Side-chain swaps in a minibinder against a bacterial TfoX N-terminal domain protein

The surface that the binder covers on this TfoX N-terminal domain-containing protein is a patch of strands bearing tyrosine, methionine and leucine side chains. Loops surround it, along with a stretch near the N-terminus and a lysine-rich C-terminal tail.

Target sequence: MVYPHTLIVERMGTPKKSAISSGNEALYDQLIATLPAIQRKGAANPYTSLNGNMFTLLHQSRLAIRLPKDEREAFLKKYKTTLFEAYGAVMEEYVAVPDALLKNTKELKTYLAVSYDYAKTLKPKPTKKKS

Starting binder sequence: QYLDLDKLKEYGFDGIKPSKGSGNIYTITSYNSENMTFYQYKDGSITVILRNGKKEVKFKTLVKTAEDLVEAIEQRQPFLQ

Backbone model:
């Protein structure tokens, strides 16, 4: 089977913030705060990772959460959403969180916990070895 | 403005060599023991090619620090699976 090649071009660095981006970034920070073991990274595209494996990303004000297969399929069906797309490609294993759901930290924190536990099972990839 | 090579080594980049190729000044061939190709050019731009044996992800960026380069790489890892 031949997989498509992905070409991502980023010429001028990361996108600048907007008023909508700042509001959704605050909701994202509120969600991540429910998981005290993890600090978010990134300025223009906030994200979380564990042992070099990303498991959440806020890209262009849209939240992606990495989920294991069964929970991912259930999420897609329950919220009538799709796999997340960024940089012109589908991000496998990541669900797109509808904007309306982003305001519901209570509901999303359950999925964040599942995502974090899933990230623990992934093969480590060193990223910031010395700090 | 070019990336700090000593900082890159601290973050796990290896195989850093001055390049004699047209337009680029450095080539890097490894990131944490995994195959990758990195070129930094005289204009400060950087081309990165990530590989996992079957797929490649190529991107260009203007990041100024090793930390920002790592973030850019980390955010594109899901496309390699």
């Amino acid at each position: 089977m031949v997989y498509p090649h992905t070409l991502i071009v980023e010429r001028m660095g990361t996108p600048k913030k907007s008023a909508i981006s700042s509001g959704n970034e605050a909701l994202y920070d509120q969600l991540i705060a429910t998981l005290p073991a993890i600090q978010r990274k990134g300025a223009a595209n906030p994200y979380t990772s564990l042992n070099g494996n990303m498991f959440t990303l806020l890209h262009q004000s849209r939240l992606a959460i990495r989920l294991p297969k069964d929970e991912r399929e259930a999420f897609l069906k329950k919220y009538k959403t799709t796999l997340f797309e960024a940089y012109g490609a589908v991000m496998e294993e990541y669900v797109a969180v509808p904007d309306a759901l982003l305001k519901n930290t209570k509901e999303l924190k359950t999925y964040l916990a599942v995502s974090y536990d899933y990230a623990k099972t992934l093969k480590p990839k060193p990223t910031k070895k010395k700090s | 403005q070019y990336l700090d090579l000593d900082k890159l080594k601290e973050y796990g980049f290896d195989g850093i060599k001055p390049s004699k190729g047209s337009g680029n000044i450095y080539t890097i061939t490894s990131y944490n023991s995994e195959n990758m190709t990195f070129y930094q050019y005289k204009d400060g731009s950087i081309t990165v090619i990530l590989r996992n044996g079957k797929k490649e992800v190529k991107f260009k960026t203007l990041v100024k620090t090793a930390e920002d380069l790592v973030e850019a790489i980390e955010q594109r890892q899901p496309f390699l699976q």

The 81-residue binder meets this surface mainly through its second helix and fourth strand. All structures and binding changes here come from a computational model's assessment of each variant's interface, and none is measured. Each step is compared with the parent, the best design so far, and its swaps are carried forward only where a new parent is named.

Step 1. Problem: Binder Gln75, in helix 2, hydrogen-bonds to target Tyr87 and the Asn45 backbone, and lies against Tyr47, Met54 and Leu57. Assume Q75G is introduced. Is binding predicted to drop? Solution: Yes, it is predicted to drop. The model cannot place the binder confidently. Glycine probably empties a well-filled site and may also loosen the helix.

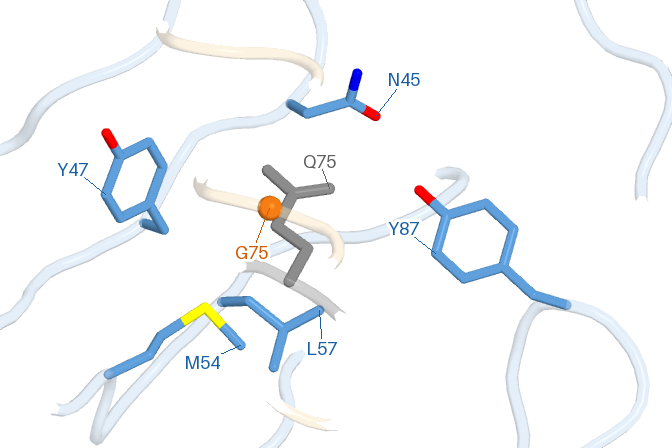
Q75G is shown with the old side chain in gray, the new residue in orange, and target Asn45, Tyr47, Met54, Leu57 and Tyr87 in blue. Only one of the repeated predictions is pictured each time, with dashes for its possible hydrogen bonds; some don't hold up in repeat predictions, and the text doesn't count them.

Step 2. Problem: Binder Glu10, in helix 1, grazes target Lys129 and Lys130, while binder Glu71, in helix 2, rests on target Tyr47. With E10L+E71D, would the binder be expected to hold more firmly? Solution: No, about as firmly as before. Leu10 brushes target Lys128, and Asp71 stays against Tyr47 and adds a hydrogen bond to it. A shorter acid seems tolerable at 71, at least in this pairing.

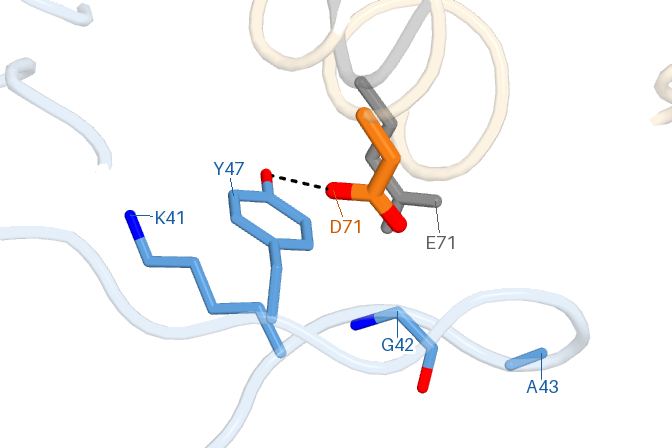
E71D is shown with target Lys41, Gly42, Ala43 and Tyr47.

Step 3. Problem: E71F puts an aromatic ring in place of the binder glutamate beside target Tyr47. State whether this is predicted to be favourable or unfavourable for binding. Solution: Unfavourable. No reliable pose emerges, but a bulky nonpolar ring may suit the nearby target loop backbone poorly.

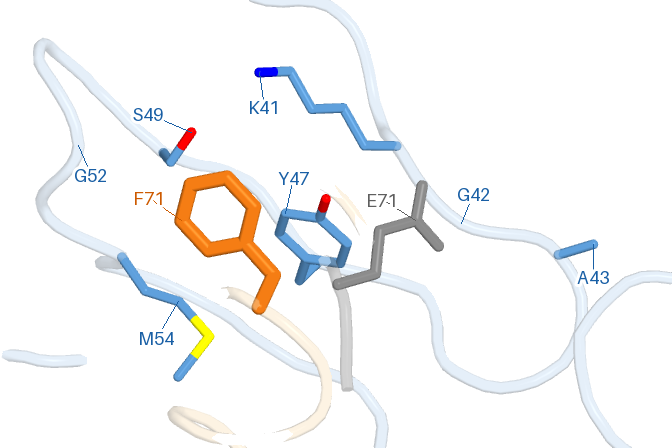
E71F is shown with target Lys41, Ala43, Tyr47 and Met54.

Step 4. Problem: Binder Glu74, in helix 2, forms a salt bridge with target Lys41, hydrogen-bonds to Tyr47, and touches Tyr47 and Thr127. Indicate whether E74H raises, lowers or preserves predicted binding. Solution: It lowers it, and the binder's placement becomes uncertain. Histidine is mostly uncharged, so the likely cost is the loss of negative charge near the target's lysines.

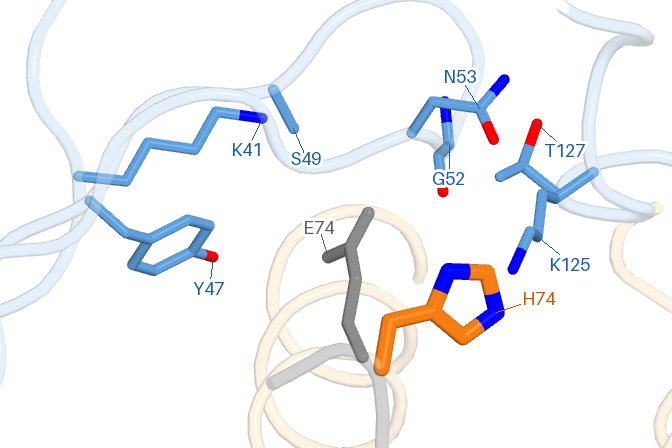
E74H is shown with target Lys41, Tyr47, Lys125 and Thr127.

Step 5. Problem: Assume E74S is introduced, leaving a small hydroxyl where the binder's glutamate reaches target Lys41 and Tyr47. Is binding predicted to drop? Solution: Yes, a drop is predicted, with no dependable structure to inspect. Serine's small size suggests that bulk alone does not explain the histidine result.

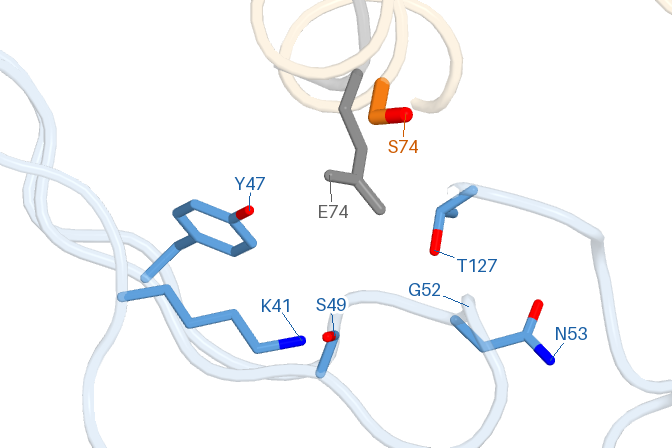
E74S is shown with target Lys41, Tyr47, Ser49 and Thr127.

Step 6. Problem: E74N offers target Lys41 and Tyr47 an amide in place of the same acid. Would the binder be expected to hold more firmly? Solution: No, less firmly. The model settles on no clear arrangement. Hydrogen-bonding groups without the charge appear insufficient here.

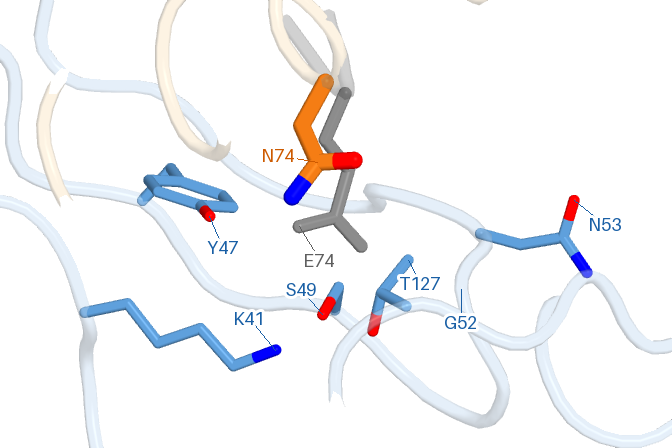
E74N is laid onto the parent's pose beside target Lys41, Tyr47, Ser49 and Thr127.

Step 7. Problem: E71Y replaces the binder glutamate resting on target Tyr47 with a tyrosine. State whether the prediction is favourable or unfavourable for binding. Solution: Unfavourable. The pose is too uncertain to give contacts, but adding a hydroxyl apparently does not make a ring a substitute for the acid.

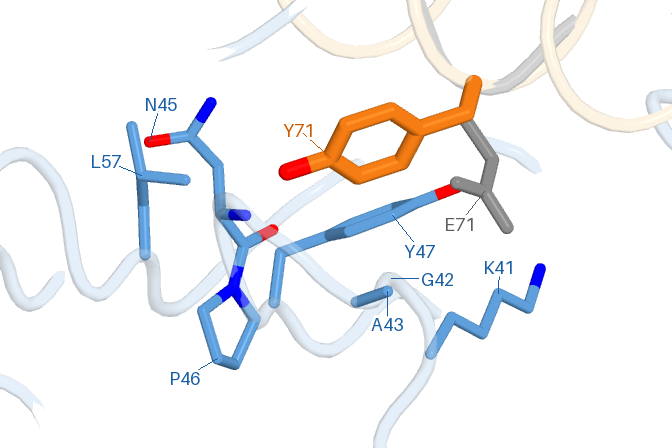
E71Y is laid onto the parent's pose beside target Lys41, Asn45, Pro46 and Tyr47.

Step 8. Problem: Binder Pro78, in helix 2, sits against target Met54, Met91 and Tyr94. Indicate whether P78S raises, lowers or preserves predicted binding. Solution: It preserves it. Ser78 loses both methionines but still touches Tyr94 and now hydrogen-bonds to it, which may offset the lost packing.

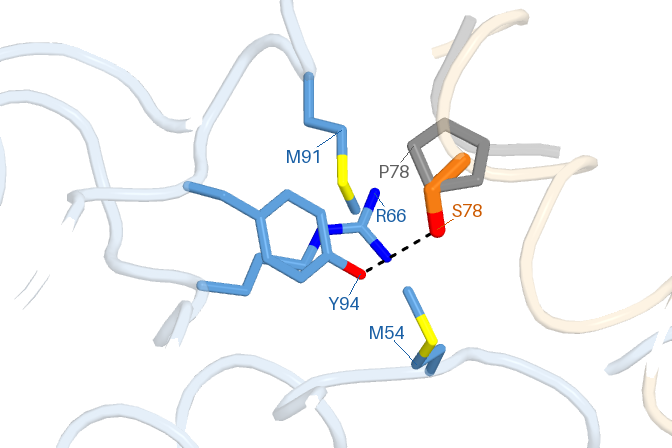
P78S is shown with target Met54, Arg66, Met91 and Tyr94.

Step 9. Problem: The binder's C-terminal Gln81 leans on target Glu92. Assume Q81H is introduced. Is binding predicted to drop? Solution: No, it is predicted to stay level. His81 only skims target Arg66, so the contact with Glu92 probably contributes little.

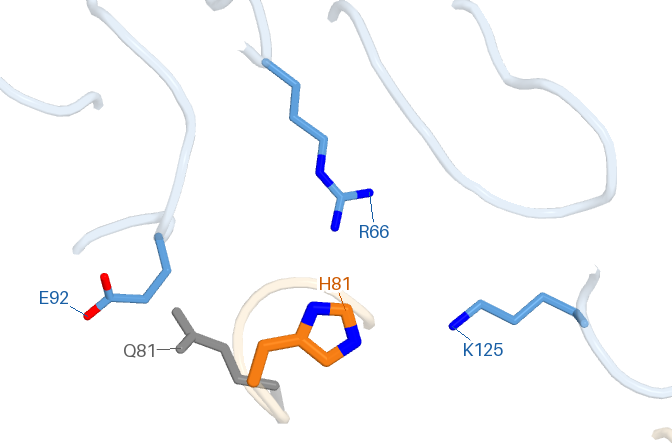
Q81H is shown with target Arg66, Glu92 and Lys125.

Step 10. Problem: Binder Phe59, in strand 4, has no consistent contact with the target. With F59M, would the modelled hold be firmer? Solution: No, about the same. Met59 grazes target Glu10 and the pose shifts, so that binder Gln77 meets target Lys125 while binder Asn32 leaves target Pro126. These changes seem to have little net effect.

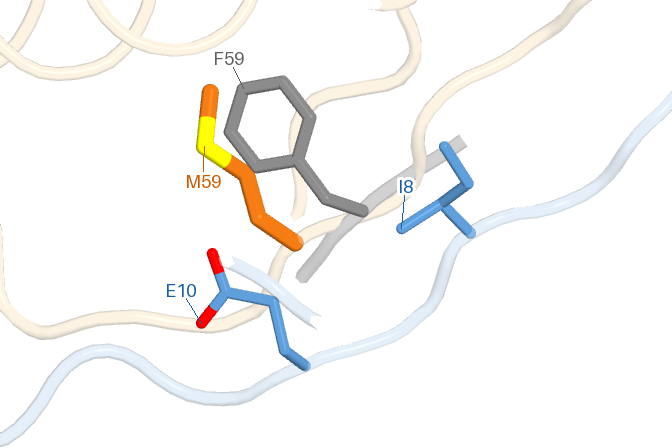
F59M is shown with target Ile8 and Glu10.

Step 11. Problem: Binder Phe79, in helix 2, nestles against target Ala86, Tyr87, Ala89 and Met91. State whether F79H is predicted to be favourable or unfavourable. Solution: Neither; it looks neutral. His79 keeps Ala89 and Met91 and hydrogen-bonds to the backbone of target Ala86 and Val90, while binder Gln75 gains packing against target Tyr87. Polar bonds plausibly replace some nonpolar contact.

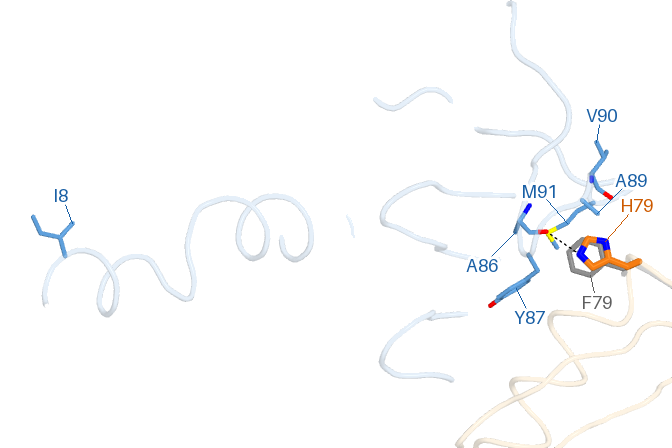
F79H is shown with target Ala86, Tyr87, Ala89, Val90 and Met91.

Step 12. Problem: Binder Val57, in strand 4, makes no lasting target contact. Indicate whether V57M raises, lowers or preserves predicted binding. Solution: It preserves it. Met57 reaches target Ile8 and the binder shifts. Binder Asn32 gains contacts with target Thr127 and Lys128, and binder Glu71 bonds to the target's Asn45 backbone. However, binder Glu74 loses its salt bridge to Lys41 and hydrogen bond to Tyr47, perhaps cancelling the gains.

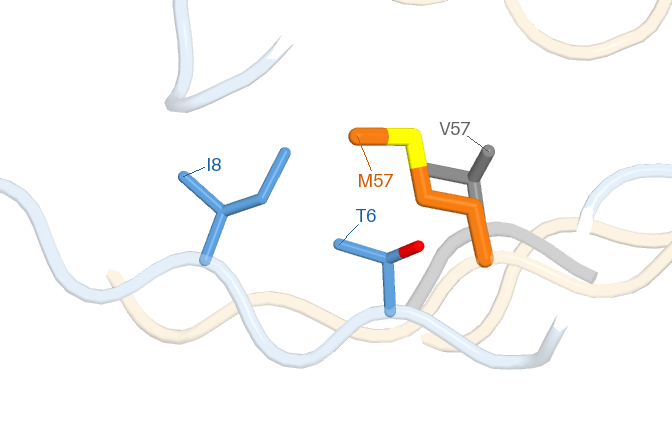
V57M is shown with target Thr6 and Ile8.

Step 13. Problem: Binder Lys60, in strand 4, shares a backbone hydrogen bond with target Glu10, and binder Glu71 touches target Tyr47. Assume K60I+E71L is introduced. Is binding predicted to drop? Solution: Yes, it is predicted to drop, and no trustworthy pose results. Losing the acid at 71 would fit the earlier steps, but the effects of the two swaps cannot be separated.

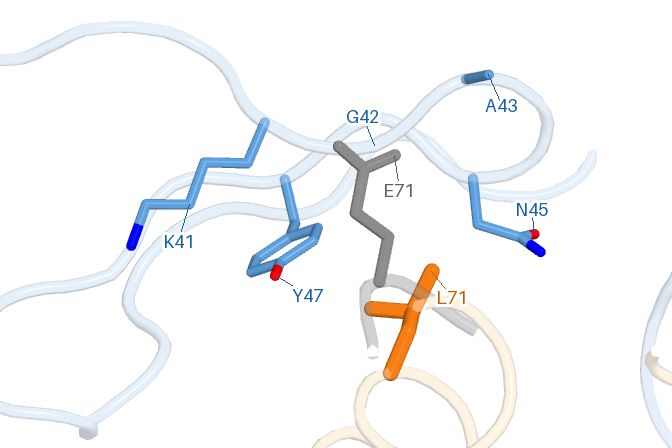
E71L is shown with target Lys41, Ala43, Asn45 and Tyr47.

Step 14. Problem: Binder Asn32, in a loop, touches target Pro126 and hydrogen-bonds to its backbone. With N32T, would the binder be expected to hold more firmly? Solution: Yes, more firmly, and this variant becomes the parent. Thr32 has no persistent target contact, so the contacts do not explain the gain.

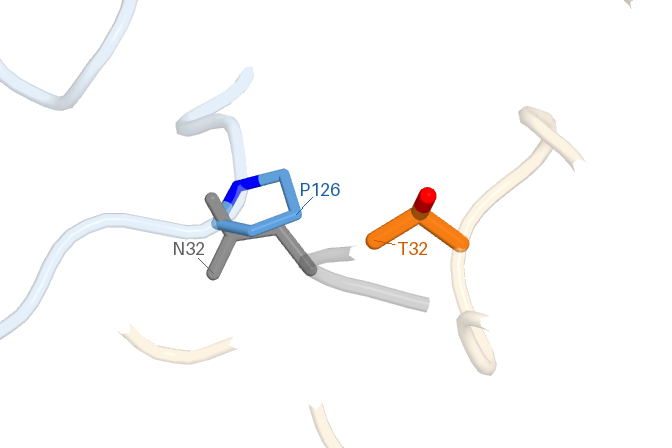
N32T is shown beside target Pro126, with the old binder laid onto the new pose.

Step 15. Problem: In this parent, binder Glu56 in strand 4 pairs its backbone with target His5 and Leu7 and touches Thr6. Binder Glu71 still rests on target Tyr47. State whether E56H+E71W is predicted to be favourable or unfavourable. Solution: Strongly unfavourable. The model finds no convincing placement. Tryptophan plausibly shares the difficulty of the other rings at 71, although E56H may contribute.

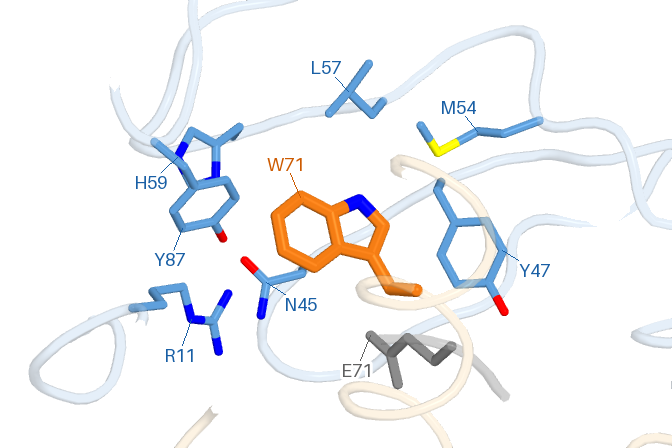
E71W is shown with target Asn45, Tyr47, Met54, Leu57 and Tyr87.

Step 16. Problem: Binder Val57 now lightly touches target Leu7. Indicate whether V57T raises, lowers or preserves predicted binding. Solution: It preserves it. Thr57 makes no regular contact, while binder Leu62 picks up target Met12. With methionine also neutral, this position appears permissive.

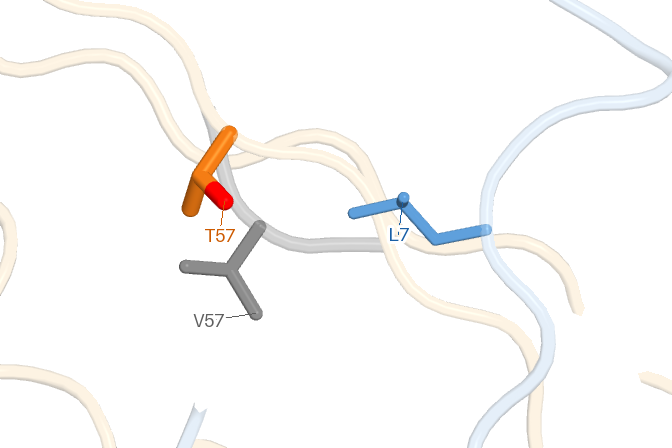
V57T is shown with target Leu7.

Step 17. Problem: Binder Thr61, in strand 4, just reaches target Arg11. Assume T61Q is introduced. Is binding predicted to drop? Solution: No, it is predicted to rise greatly, and the new parent carries N32T+T61Q. Gln61 only brushes target Glu10, Arg11 and Met12. Elsewhere, binder Glu10 meets target Lys129, binder Tyr11 meets target Thr127, and binder Gly12 forms a backbone hydrogen bond with target Pro126. The benefit may therefore be indirect, through closer engagement of the target's tail.

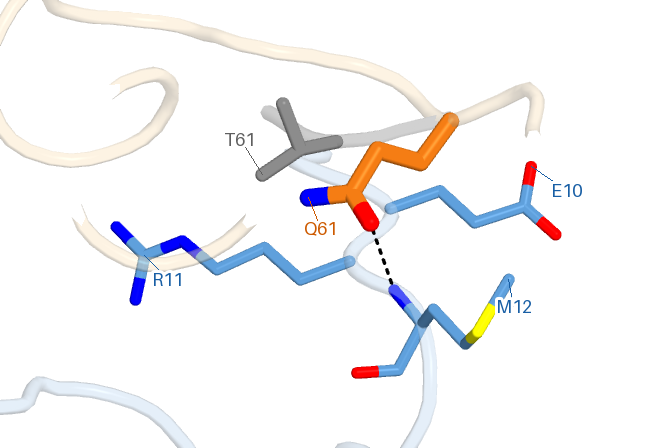
T61Q is shown with target Glu10, Arg11 and Met12.

Step 18. Problem: Binder Glu74 now forms a salt bridge with target Lys41, hydrogen-bonds to Tyr47, Ser49 and Thr127, and also touches Gly52. With E74K, would the modelled hold be firmer? Solution: No, far less firm. The complex cannot be modelled with confidence. The reversed charge probably repels Lys41 and disrupts these hydrogen bonds.

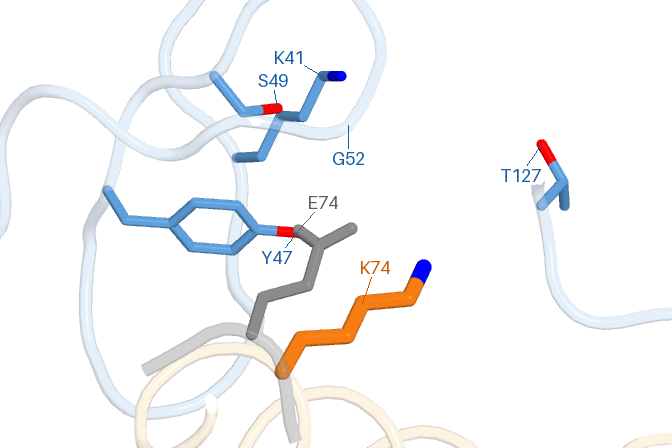
E74K is shown with target Lys41, Tyr47, Ser49, Gly52 and Thr127.

Step 19. Problem: Binder Glu74 has that same network around target Lys41 and Tyr47, and binder Phe79 lies against target Tyr87, Ala89, Val90 and Met91. State whether E74D+F79L is predicted to be favourable or unfavourable. Solution: Favourable, and both swaps join the parent. Asp74 keeps the hydrogen bonds to Tyr47 and Thr127 without the salt bridge, and Leu79 keeps Ala89 and Met91. Binder Glu71 gains contact with target Ala44, and binder Gln75 adds a hydrogen bond to target Asn45. Smaller side chains may let the helix settle while retaining its charge, but neither swap can be credited alone.

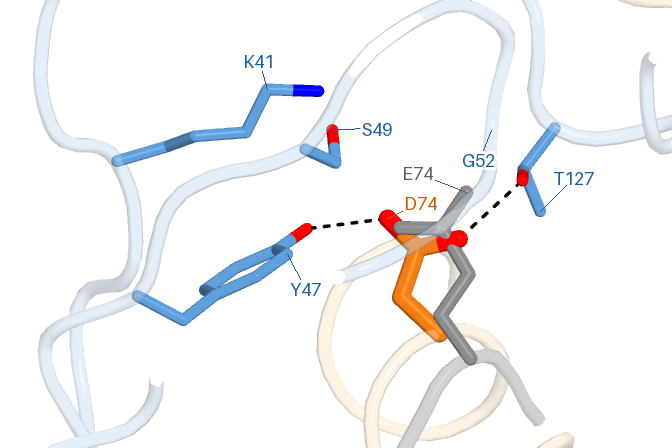
E74D is shown with target Lys41, Tyr47, Ser49, Gly52 and Thr127.

The best design overall carries N32T+T61Q+E74D+F79L. Its modelled interface is confident, and it is predicted to bind far better than the start.

Final binder sequence: QYLDLDKLKEYGFDGIKPSKGSGNIYTITSYTSENMTFYQYKDGSITVILRNGKKEVKFKQLVKTAEDLVEAIDQRQPLLQ

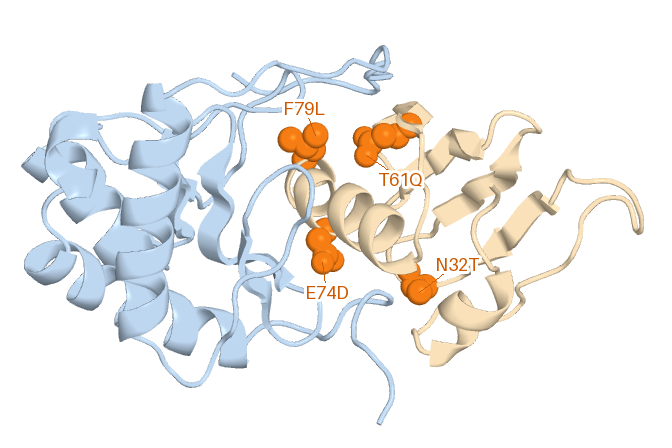
The final complex is shown with the target in pale blue, the binder in pale orange, and the side chains that differ from the start as orange spheres.

The predictions favour a binder whose second helix carries the interface around target Tyr47. Binder position 75 suits glutamine, which combines packing with hydrogen bonds to target Asn45 and Tyr87, although glycine is the only alternative tried. Positions 71 and 74 favour acids. In the final model, Glu71 bonds to the backbone of target Ala43, Ala44 and Asn45, while Asp74 links target Tyr47 and Thr127. The carboxylate at 74 thus seems to matter more than a direct bridge to Lys41.

Binder position 79 accepts phenylalanine, histidine or, alongside E74D, leucine, all of which cover target Ala89 and Met91. Positions 57, 59, 78 and 81 tolerate the swaps tried. Away from the helix, the predictions favour binder Thr32 and Gln61 despite their scant direct contact, and the final model has binder residues 10 to 14 engaging the target's lysine-rich tail. They disfavour glycine at 75, aromatic rings at 71, and neutral or, especially, positive side chains at 74.